Single-residue variants of a minibinder against a Streptomyces anti-sigma factor antagonist

Target sequence: MRRDEYVDDGPPELVPASRPHYERPSLRVHTRAGVTVAELHGEIDIQAVQALRPRLDTLTGDGVGALAVDLRPIRFLDCSGLALLVRAHRRVTERGGSWGLVCDHPLTLRILRITALTTVLGPAPTLEQALPAVRLPNGSGPAGE

Starting binder sequence: SDQEKINKSIEILAKLQGVTPREYRRKSIHIIDGRVVIFRFRNTTAQVKFNKKGEVVSVFRFEV

The two are predicted to dock like this:
Amino acid sequence: MRRDEYVDDGPPELVPASRPHYERPSLRVHTRAGVTVAELHGEIDIQAVQALRPRLDTLTGDGVGALAVDLRPIRFLDCSGLALLVRAHRRVTERGGSWGLVCDHPLTLRILRITALTTVLGPAPTLEQALPAVRLPNGSGPAGE
Amino acid sequence: SDQEKINKSIEILAKLQGVTPREYRRKSIHIIDGRVVIFRFRNTTAQVKFNKKGEVVSVFRFEV
């Protein structure tokens, strides 16, 4: 039962202030070549996941076509963040959608390997490589067609 | 030290898994980054976080 997220308006000093590497967690959404791209920013820990999960659930709901999650802007991703990604992946694939993951973080890639999530989540170093057959942007790679 | 964090984590996680610390140590793999240690044991991923004093402040586990 002690699973509730009872921190409702606690002070924002949970992260070090004024540090060069500090970044508040956030999710930014854009579209590239018909693919919805969800960029994760900052430190993705349990507190961040509580805020991000409803937004990712919306993006992975009915009608999802192609979703890429881009981890390049993160500072850190812990096991709660891994669970968030697994949930989003499952929701997309259960609905017949296409999944991509962008990650070039050496530590995060190593964590994916030791947790046996590399094959499931399929990280690629760039967005273009994460979704090679889902949508091809006009003029990218091939000479215009 | 990193080894002390790993050892404390194994004692906690082995108990939660219902196995001995020796079995957990032998059958898990881990990565440590500062005050965070992440383990894989069978189908379970686990994380133990430490404060600056070397005390455990959180444990998180999930199954794949």
């Amino acid at each position: 039962m002690r699973r509730d997220e009872y921190v409702d308006d606690g002070p924002p000093e949970l992260v070090p202030a004024s540090r060069p590497h500090y970044e508040r967690p956030s999710l930014r959404v854009h579209t590239r070549a018909g693919v919805t791209v969800a960029e994760l920013h900052g430190e993705i820990d349990i507190q961040a996941v509580q805020a991000l999960r409803p937004r990712l659930d919306t993006l992975t709901g009915d009608g999802v076509g192609a979703l890429a999650v881009d981890l390049r802007p993160i500072r850190f991703l812990d096991c709660s963040g891994l669970a968030l990604l697994v949930r989003a992946h499952r929701r997309v694939t259960e609905r017949g959608g296409s999944w991509g993951l962008v990650c070039d973080h050496p530590l995060t890639l190593r964590i994916l390997r030791i947790t046996a999530l590399t094959t499931v989540l399929g990280p690629a170093p760039t967005l273009e490589q994460a979704l090679p057959a889902v949508r091809l942007p006009n003029g990218s790679g091939p000479a215009g067609e | 030290s990193d080894q002390e964090k790993i050892n404390k984590s194994i004692e906690i996680l082995a108990k939660l898994q219902g196995v001995t610390p020796r079995e957990y140590r032998r059958k898990s793999i881990h990565i440590i980054d500062g005050r965070v240690v992440i383990f894989r044991f069978r189908n379970t991923t686990a994380q133990v976080k430490f404060n600056k004093k070397g005390e455990v402040v959180s444990v998180f586990r999930f199954e794949v």

The site on the anti-sigma factor antagonist was largely helical and hydrophobic. One part comprised target Cys79, Ser80, Leu82 and Ala83, with Phe76 and Asp78 in the preceding loop. The other comprised Leu107, Arg110, Ile111, Ile114 and Thr115, with Leu117 in the following loop. The 64-residue binder met this surface with four strands, and its Gln47 and Lys49 initially formed a hydrogen bond and a salt bridge, respectively, with target Asp78. All structures and effects on binding reported here were computed rather than measured. Each mutant carried one edit to the current lead, the best design up to that point, and was compared with it.

The first mutant changed binder Ser58 to Gln, on strand 4, where the serine had no steady contact with the target. Per the model, binding moved upward. The glutamine grazed target Ile46 and Asp78, so its longer reach may have helped, although such light contact was a thin explanation. The edit was carried forward.

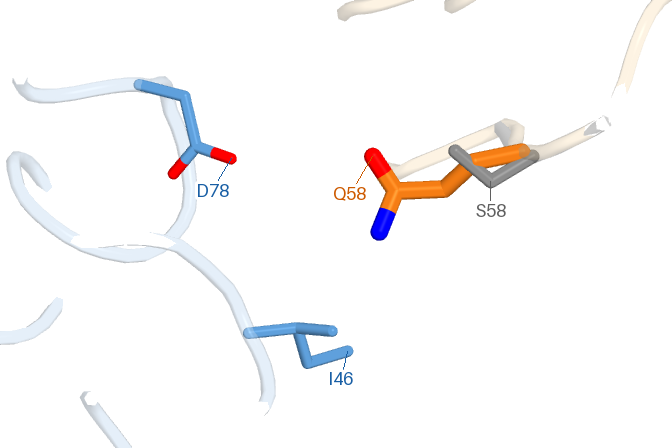
Ser58 to Gln near target Ile46 and Asp78, with the old binder laid onto the new pose, the old side chain in gray, the new one in orange and target residues in blue. Dashes in these pictures mark polar contacts in a single prediction; the text goes by what most predictions agree on, which may be fewer bonds.

Phe62 to Ser edited a strand 4 residue that rested against target Cys79, Leu82 and Ala83. The mutant showed a large loss of predicted affinity and was set aside. It could not be placed reliably on the target, probably because a small polar side chain left bare the nonpolar patch that the ring had covered.

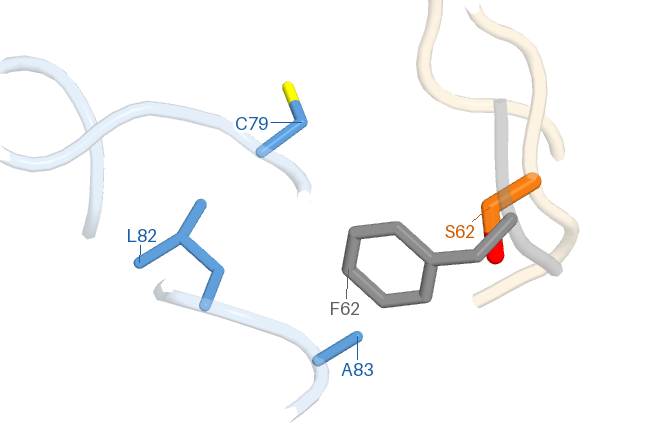
Phe62 to Ser, with target Cys79, Leu82 and Ala83.

On strand 2, binder Arg40 lay against target Thr115. When Arg40 to His was modeled, the complex was strongly destabilized. No dependable binding arrangement emerged. A short, mostly neutral ring may have been unable to follow the path of the long, charged arginine to the end of the target helix.

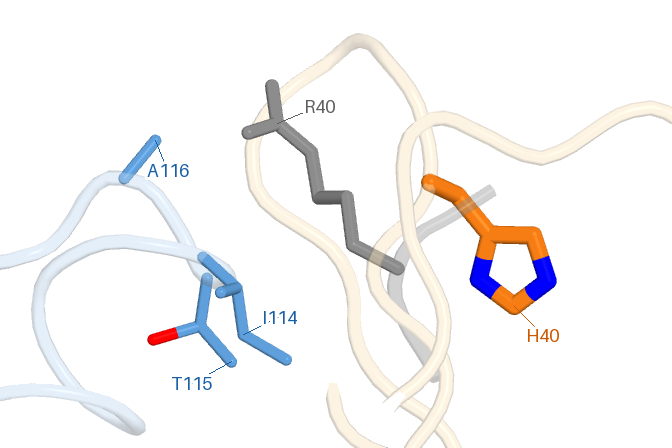
Arg40 to His, laid onto the earlier design's pose, with target Ile114, Thr115 and Ala116.

The same neighbor of target Thr115 was next changed from Arg40 to Met. What followed for predicted binding was severe impairment, and the binder's position was again uncertain. Methionine is long and flexible but lacks the guanidinium group, which suggested that nonpolar contact alone was insufficient here.

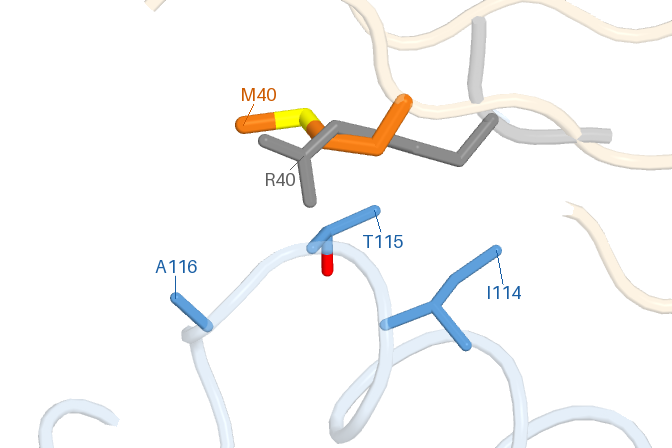
Arg40 to Met, with target Ile114, Thr115 and Ala116.

Arg40 to Gln put a neutral amide in place of the arginine beside target Thr115. Modeled binding moved downward, though less steeply than with histidine or methionine. The glutamine made contact with target Ile114 and Thr115. A flexible hydrogen-bond donor apparently replaced arginine in part, without its reach or charge, and the current lead kept Arg40.

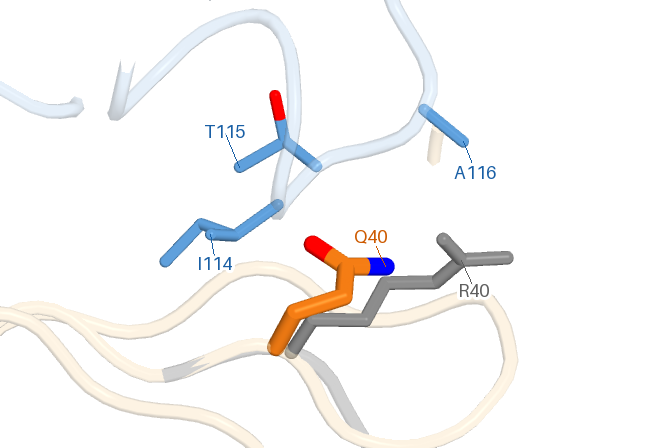
Arg40 to Gln, with target Ile114, Thr115 and Ala116.

Ile31 to Met altered a strand 1 residue seated among target Leu107, Arg110, Ile111 and Ile114. Predicted affinity was about level with the current lead. Methionine kept the same partners and seemed an adequate hydrophobic substitute, although binder Val36 lost its contact with target Phe76. The edit was not adopted.

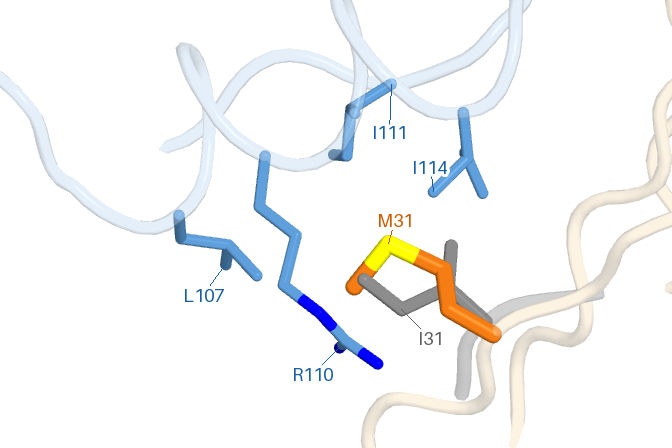
Ile31 to Met, with target Leu107, Arg110, Ile111 and Ile114.

Ile31 to Ala placed a methyl group at that same position facing the target helix. When this edit was modeled, the complex was greatly destabilized, and no bound arrangement could be assigned with confidence. Alanine was probably too small to cover the surface that both isoleucine and methionine reached.

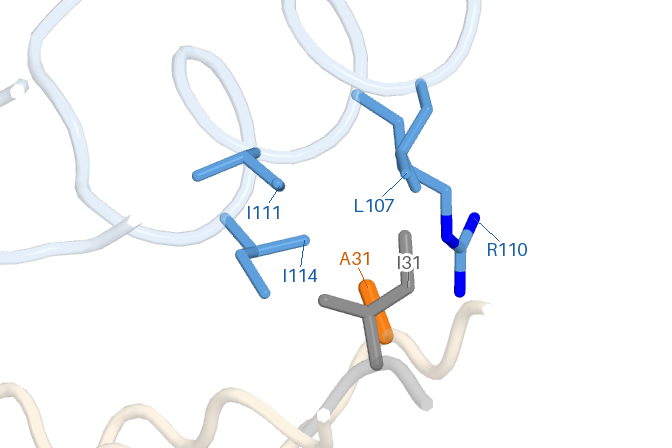
Ile31 to Ala, with target Leu107, Arg110, Ile111 and Ile114.

Also on strand 1, the binder was changed from Ile29 to Glu, where the isoleucine had leaned on target Ile114. There was essentially no net effect on predicted binding, and the current lead stood. Glutamate only brushed Ile114, which implied that close hydrophobic packing at this position was dispensable.

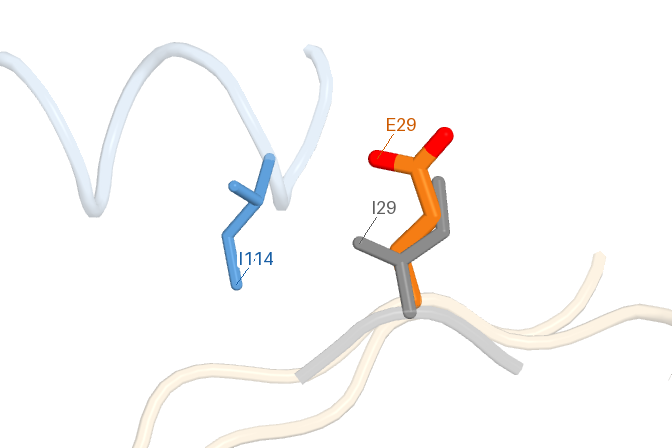
Ile29 to Glu, with target Ile114.

Val36 to Trp enlarged a strand 2 residue that touched target Phe76. Per the model, binding moved neither up nor down appreciably. Tryptophan reached target Phe76, Leu107 and Ile111, the binder shifted, and its Gln58 settled against target Ile46. The cost of accommodating the bulky ring may have offset the added contacts. The edit was not kept.

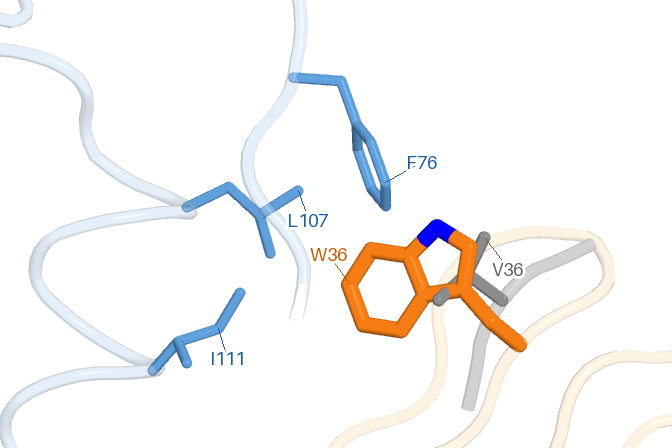
Val36 to Trp, with target Phe76, Leu107 and Ile111.

Ile38 to Val shortened a strand 2 side chain that met target Cys79 and Ile111. This mutant lost predicted affinity, and its placement on the target was doubtful. Isoleucine spanned the two parts of the site, so removing even one carbon may have left a gap between them.

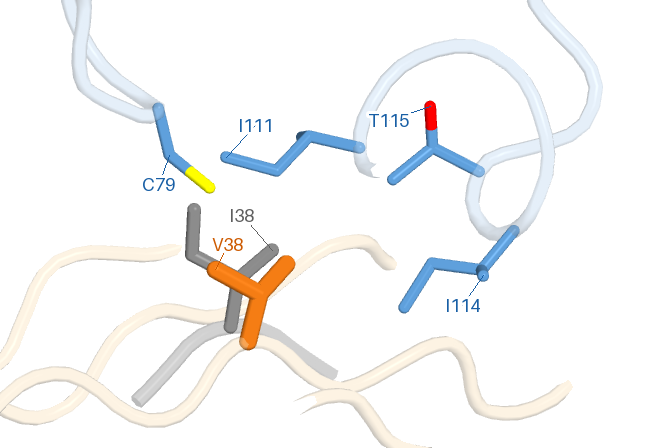
Ile38 to Val, with target Cys79, Ile111, Ile114 and Thr115.

Ile29 to Arg returned to the binder residue that rested on target Ile114. In the model, the complex was strongly stabilized. Arginine itself made only faint contact with Ile114, but the binder moved, bringing its Val64 against target Val86 and parting its Val36 from target Phe76. Since glutamate had been neutral, simply removing isoleucine was an unlikely cause. Positive charge or the altered seating may have contributed, but the local contacts did not explain the size of the effect. This mutant became the current lead.

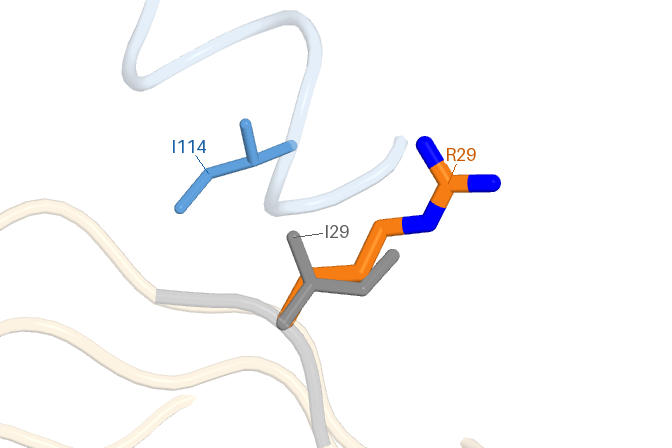
Ile29 to Arg, with target Ile114.

The binder was then changed from Val36 to Ile, at a position that now lacked a steady target contact. The predicted consequence was enhanced binding. Isoleucine restored the contact with target Phe76, and its extra carbon plausibly closed the distance without the bulk of tryptophan, although the two edits were made in different leads. The edit was carried forward.

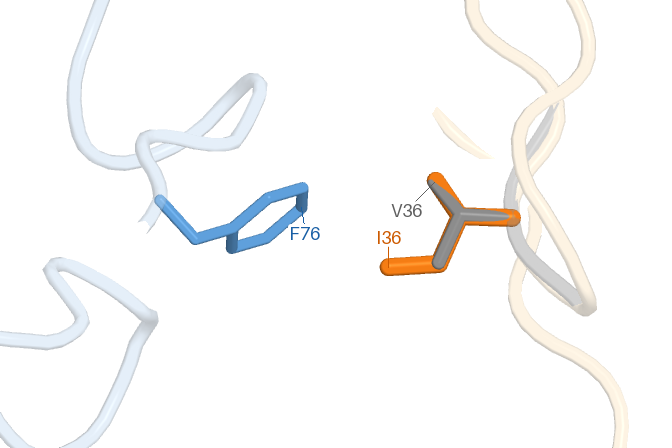
Val36 to Ile, with target Phe76 and the old binder laid onto the new pose.

Thr45 to Ile edited a strand 3 residue in contact with target Thr115. Computed binding moved upward. Isoleucine kept that contact and added target Cys79 and Leu117, while binder Val64 ceased to pack against Leu117. Exchanging a hydroxyl for a larger hydrocarbon group probably suited these mostly nonpolar surroundings. This mutant became the current lead.

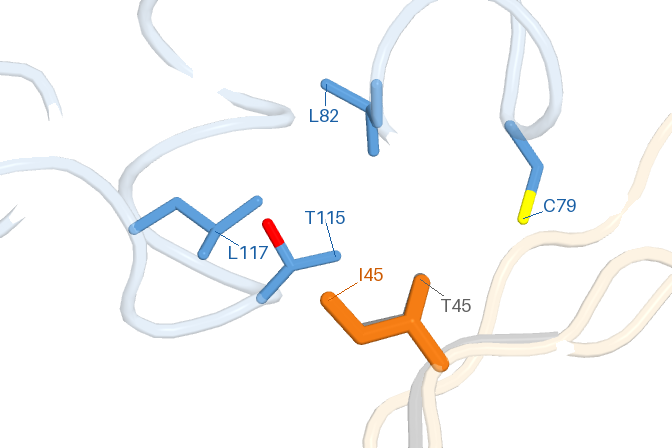
Thr45 to Ile, with target Cys79, Leu82, Thr115 and Leu117.

Val64 to Thr altered the binder's C-terminal residue, which by then only skimmed target Val86, Arg90 and Leu117. The result was near parity in predicted affinity, and valine was retained. Threonine kept just a light touch on Leu117, consistent with a peripheral position that contributed little in this lead.

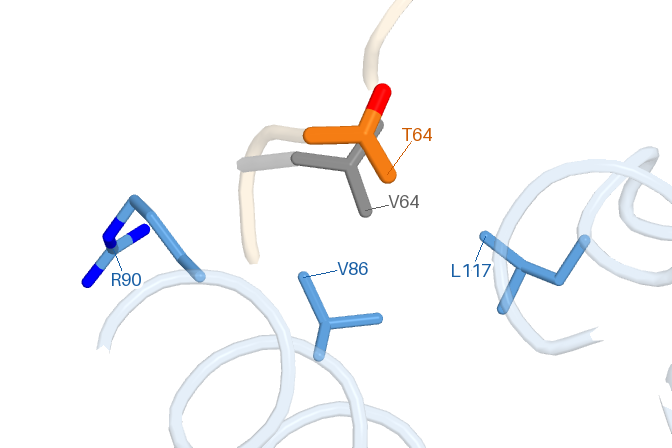
Val64 to Thr, with target Val86, Arg90 and Leu117.

Binder Ala46, on strand 3, had marginal contact with target Cys79. When Ala46 to Ile was modeled, the complex was destabilized. The contact with Cys79 stayed marginal and did not account for the loss. Because side chains alternate between the faces of a strand, the isoleucine may have pointed away from the target and crowded the binder's own fold.

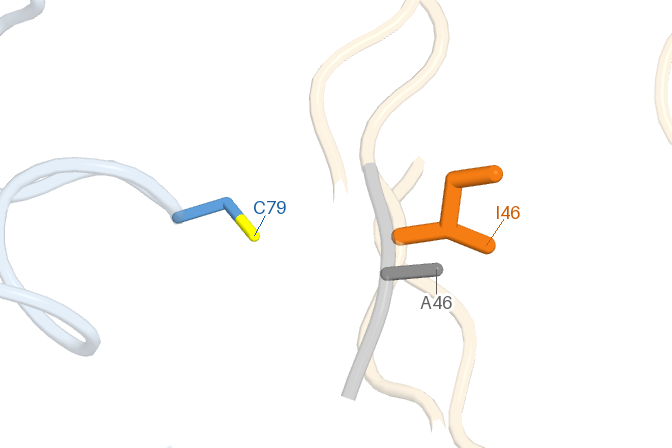
Ala46 to Ile, with target Cys79.

A binder loop was changed from Val56 to Asp, where the valine had no consistent target partner. Little net effect on modeled binding followed. Aspartate grazed target Arg3, and binder Gln58 gained contact with target Ile46. The opposite charges were perhaps too loosely paired to matter, and the edit was not kept.

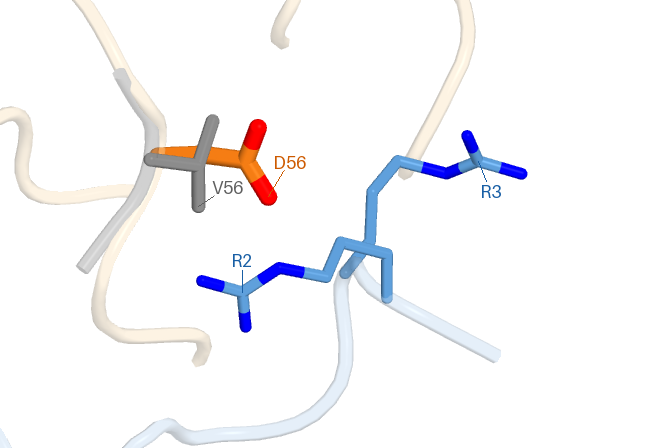
Val56 to Asp, with target Arg2 and Arg3.

Ile31 to Val revisited the strand 1 residue that, in the current lead, lay against target Arg110, Ile111 and Ile114. Per the model, binding held about steady. Valine preserved all these contacts, suggesting that it, like methionine and unlike alanine, supplied enough hydrophobic bulk. Isoleucine was retained.

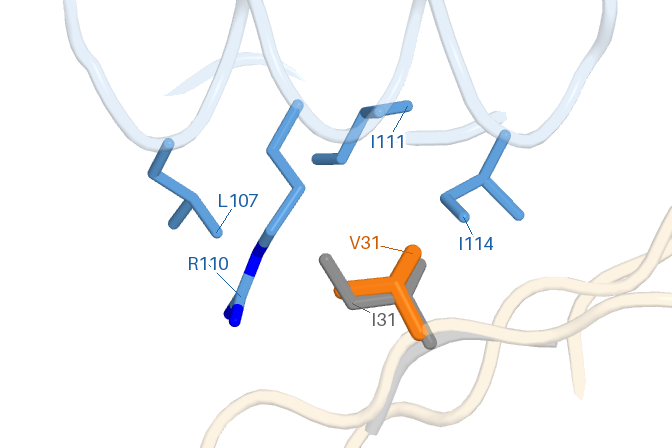
Ile31 to Val, with target Leu107, Arg110, Ile111 and Ile114.

Val59 to Lys put a positive charge on strand 4, where the valine had lightly touched target Glu5 and Tyr6. Predicted affinity was roughly unchanged, and the edit was not adopted. Lysine formed no lasting target contact, so it apparently found no stable partner among the acidic residues of that target loop.

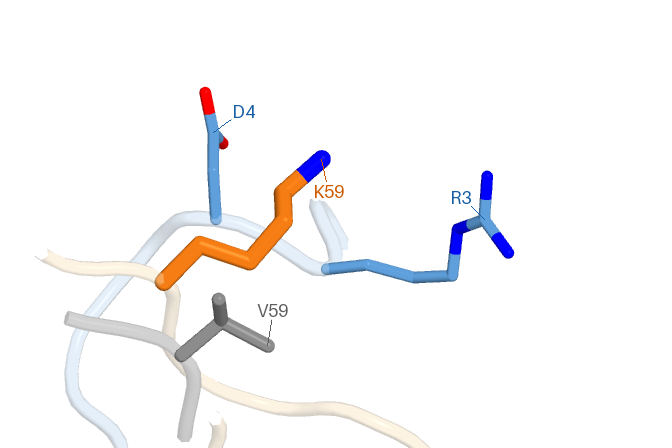
Val59 to Lys, with target Arg3 and Asp4.

The best design overall combined Ser58 to Gln, Ile29 to Arg, Val36 to Ile and Thr45 to Ile. It was predicted to bind far better than the starting binder, and its interface was modeled with confidence.

Final binder sequence: SDQEKINKSIEILAKLQGVTPREYRRKSRHIIDGRIVIFRFRNTIAQVKFNKKGEVVQVFRFEV

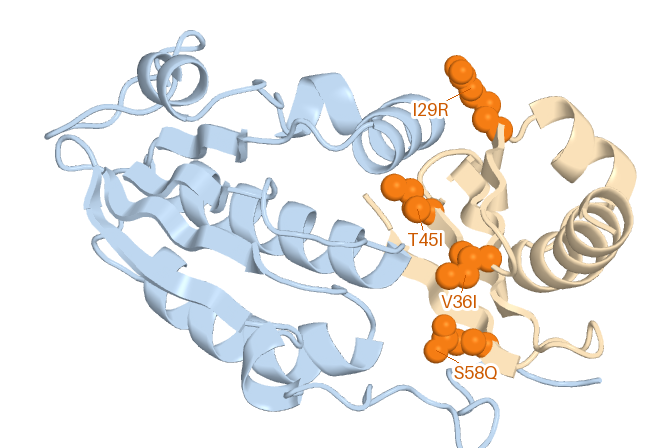
The whole final complex, with the target in pale blue, the binder in pale orange and the side chains that differ from the start as orange spheres.

The predictions favored a hydrophobic binder face fitted to both parts of the site. It had an aromatic Phe62 over target Cys79, Leu82, Ala83 and Val86, and a medium-sized nonpolar residue at position 31 (Ile, Val or Met) against target Arg110, Ile111 and Ile114. Isoleucine was preferred at position 36 for target Phe76, at 38 for Ile111, and at 45 for Cys79, Thr115 and Leu117. Binder Phe60 also covered target Ile46, Cys79, Ser80 and Ala83, and binder Asp33 touched target Leu107, but neither was varied.

Among polar binder residues, the predictions favored Arg40, which in the final model donated a hydrogen bond to the backbone of target Thr115. They also favored Arg29, which finally lay against target Ile114, and Gln58, both for less evident reasons. The unedited Gln47 formed hydrogen bonds with target Asp78 and the backbone of Cys79. The edits tried at binder positions 56, 59 and 64 made little difference. The predictions argued against serine at 62, alanine at 31, valine at 38, isoleucine at 46 and every replacement tried for Arg40.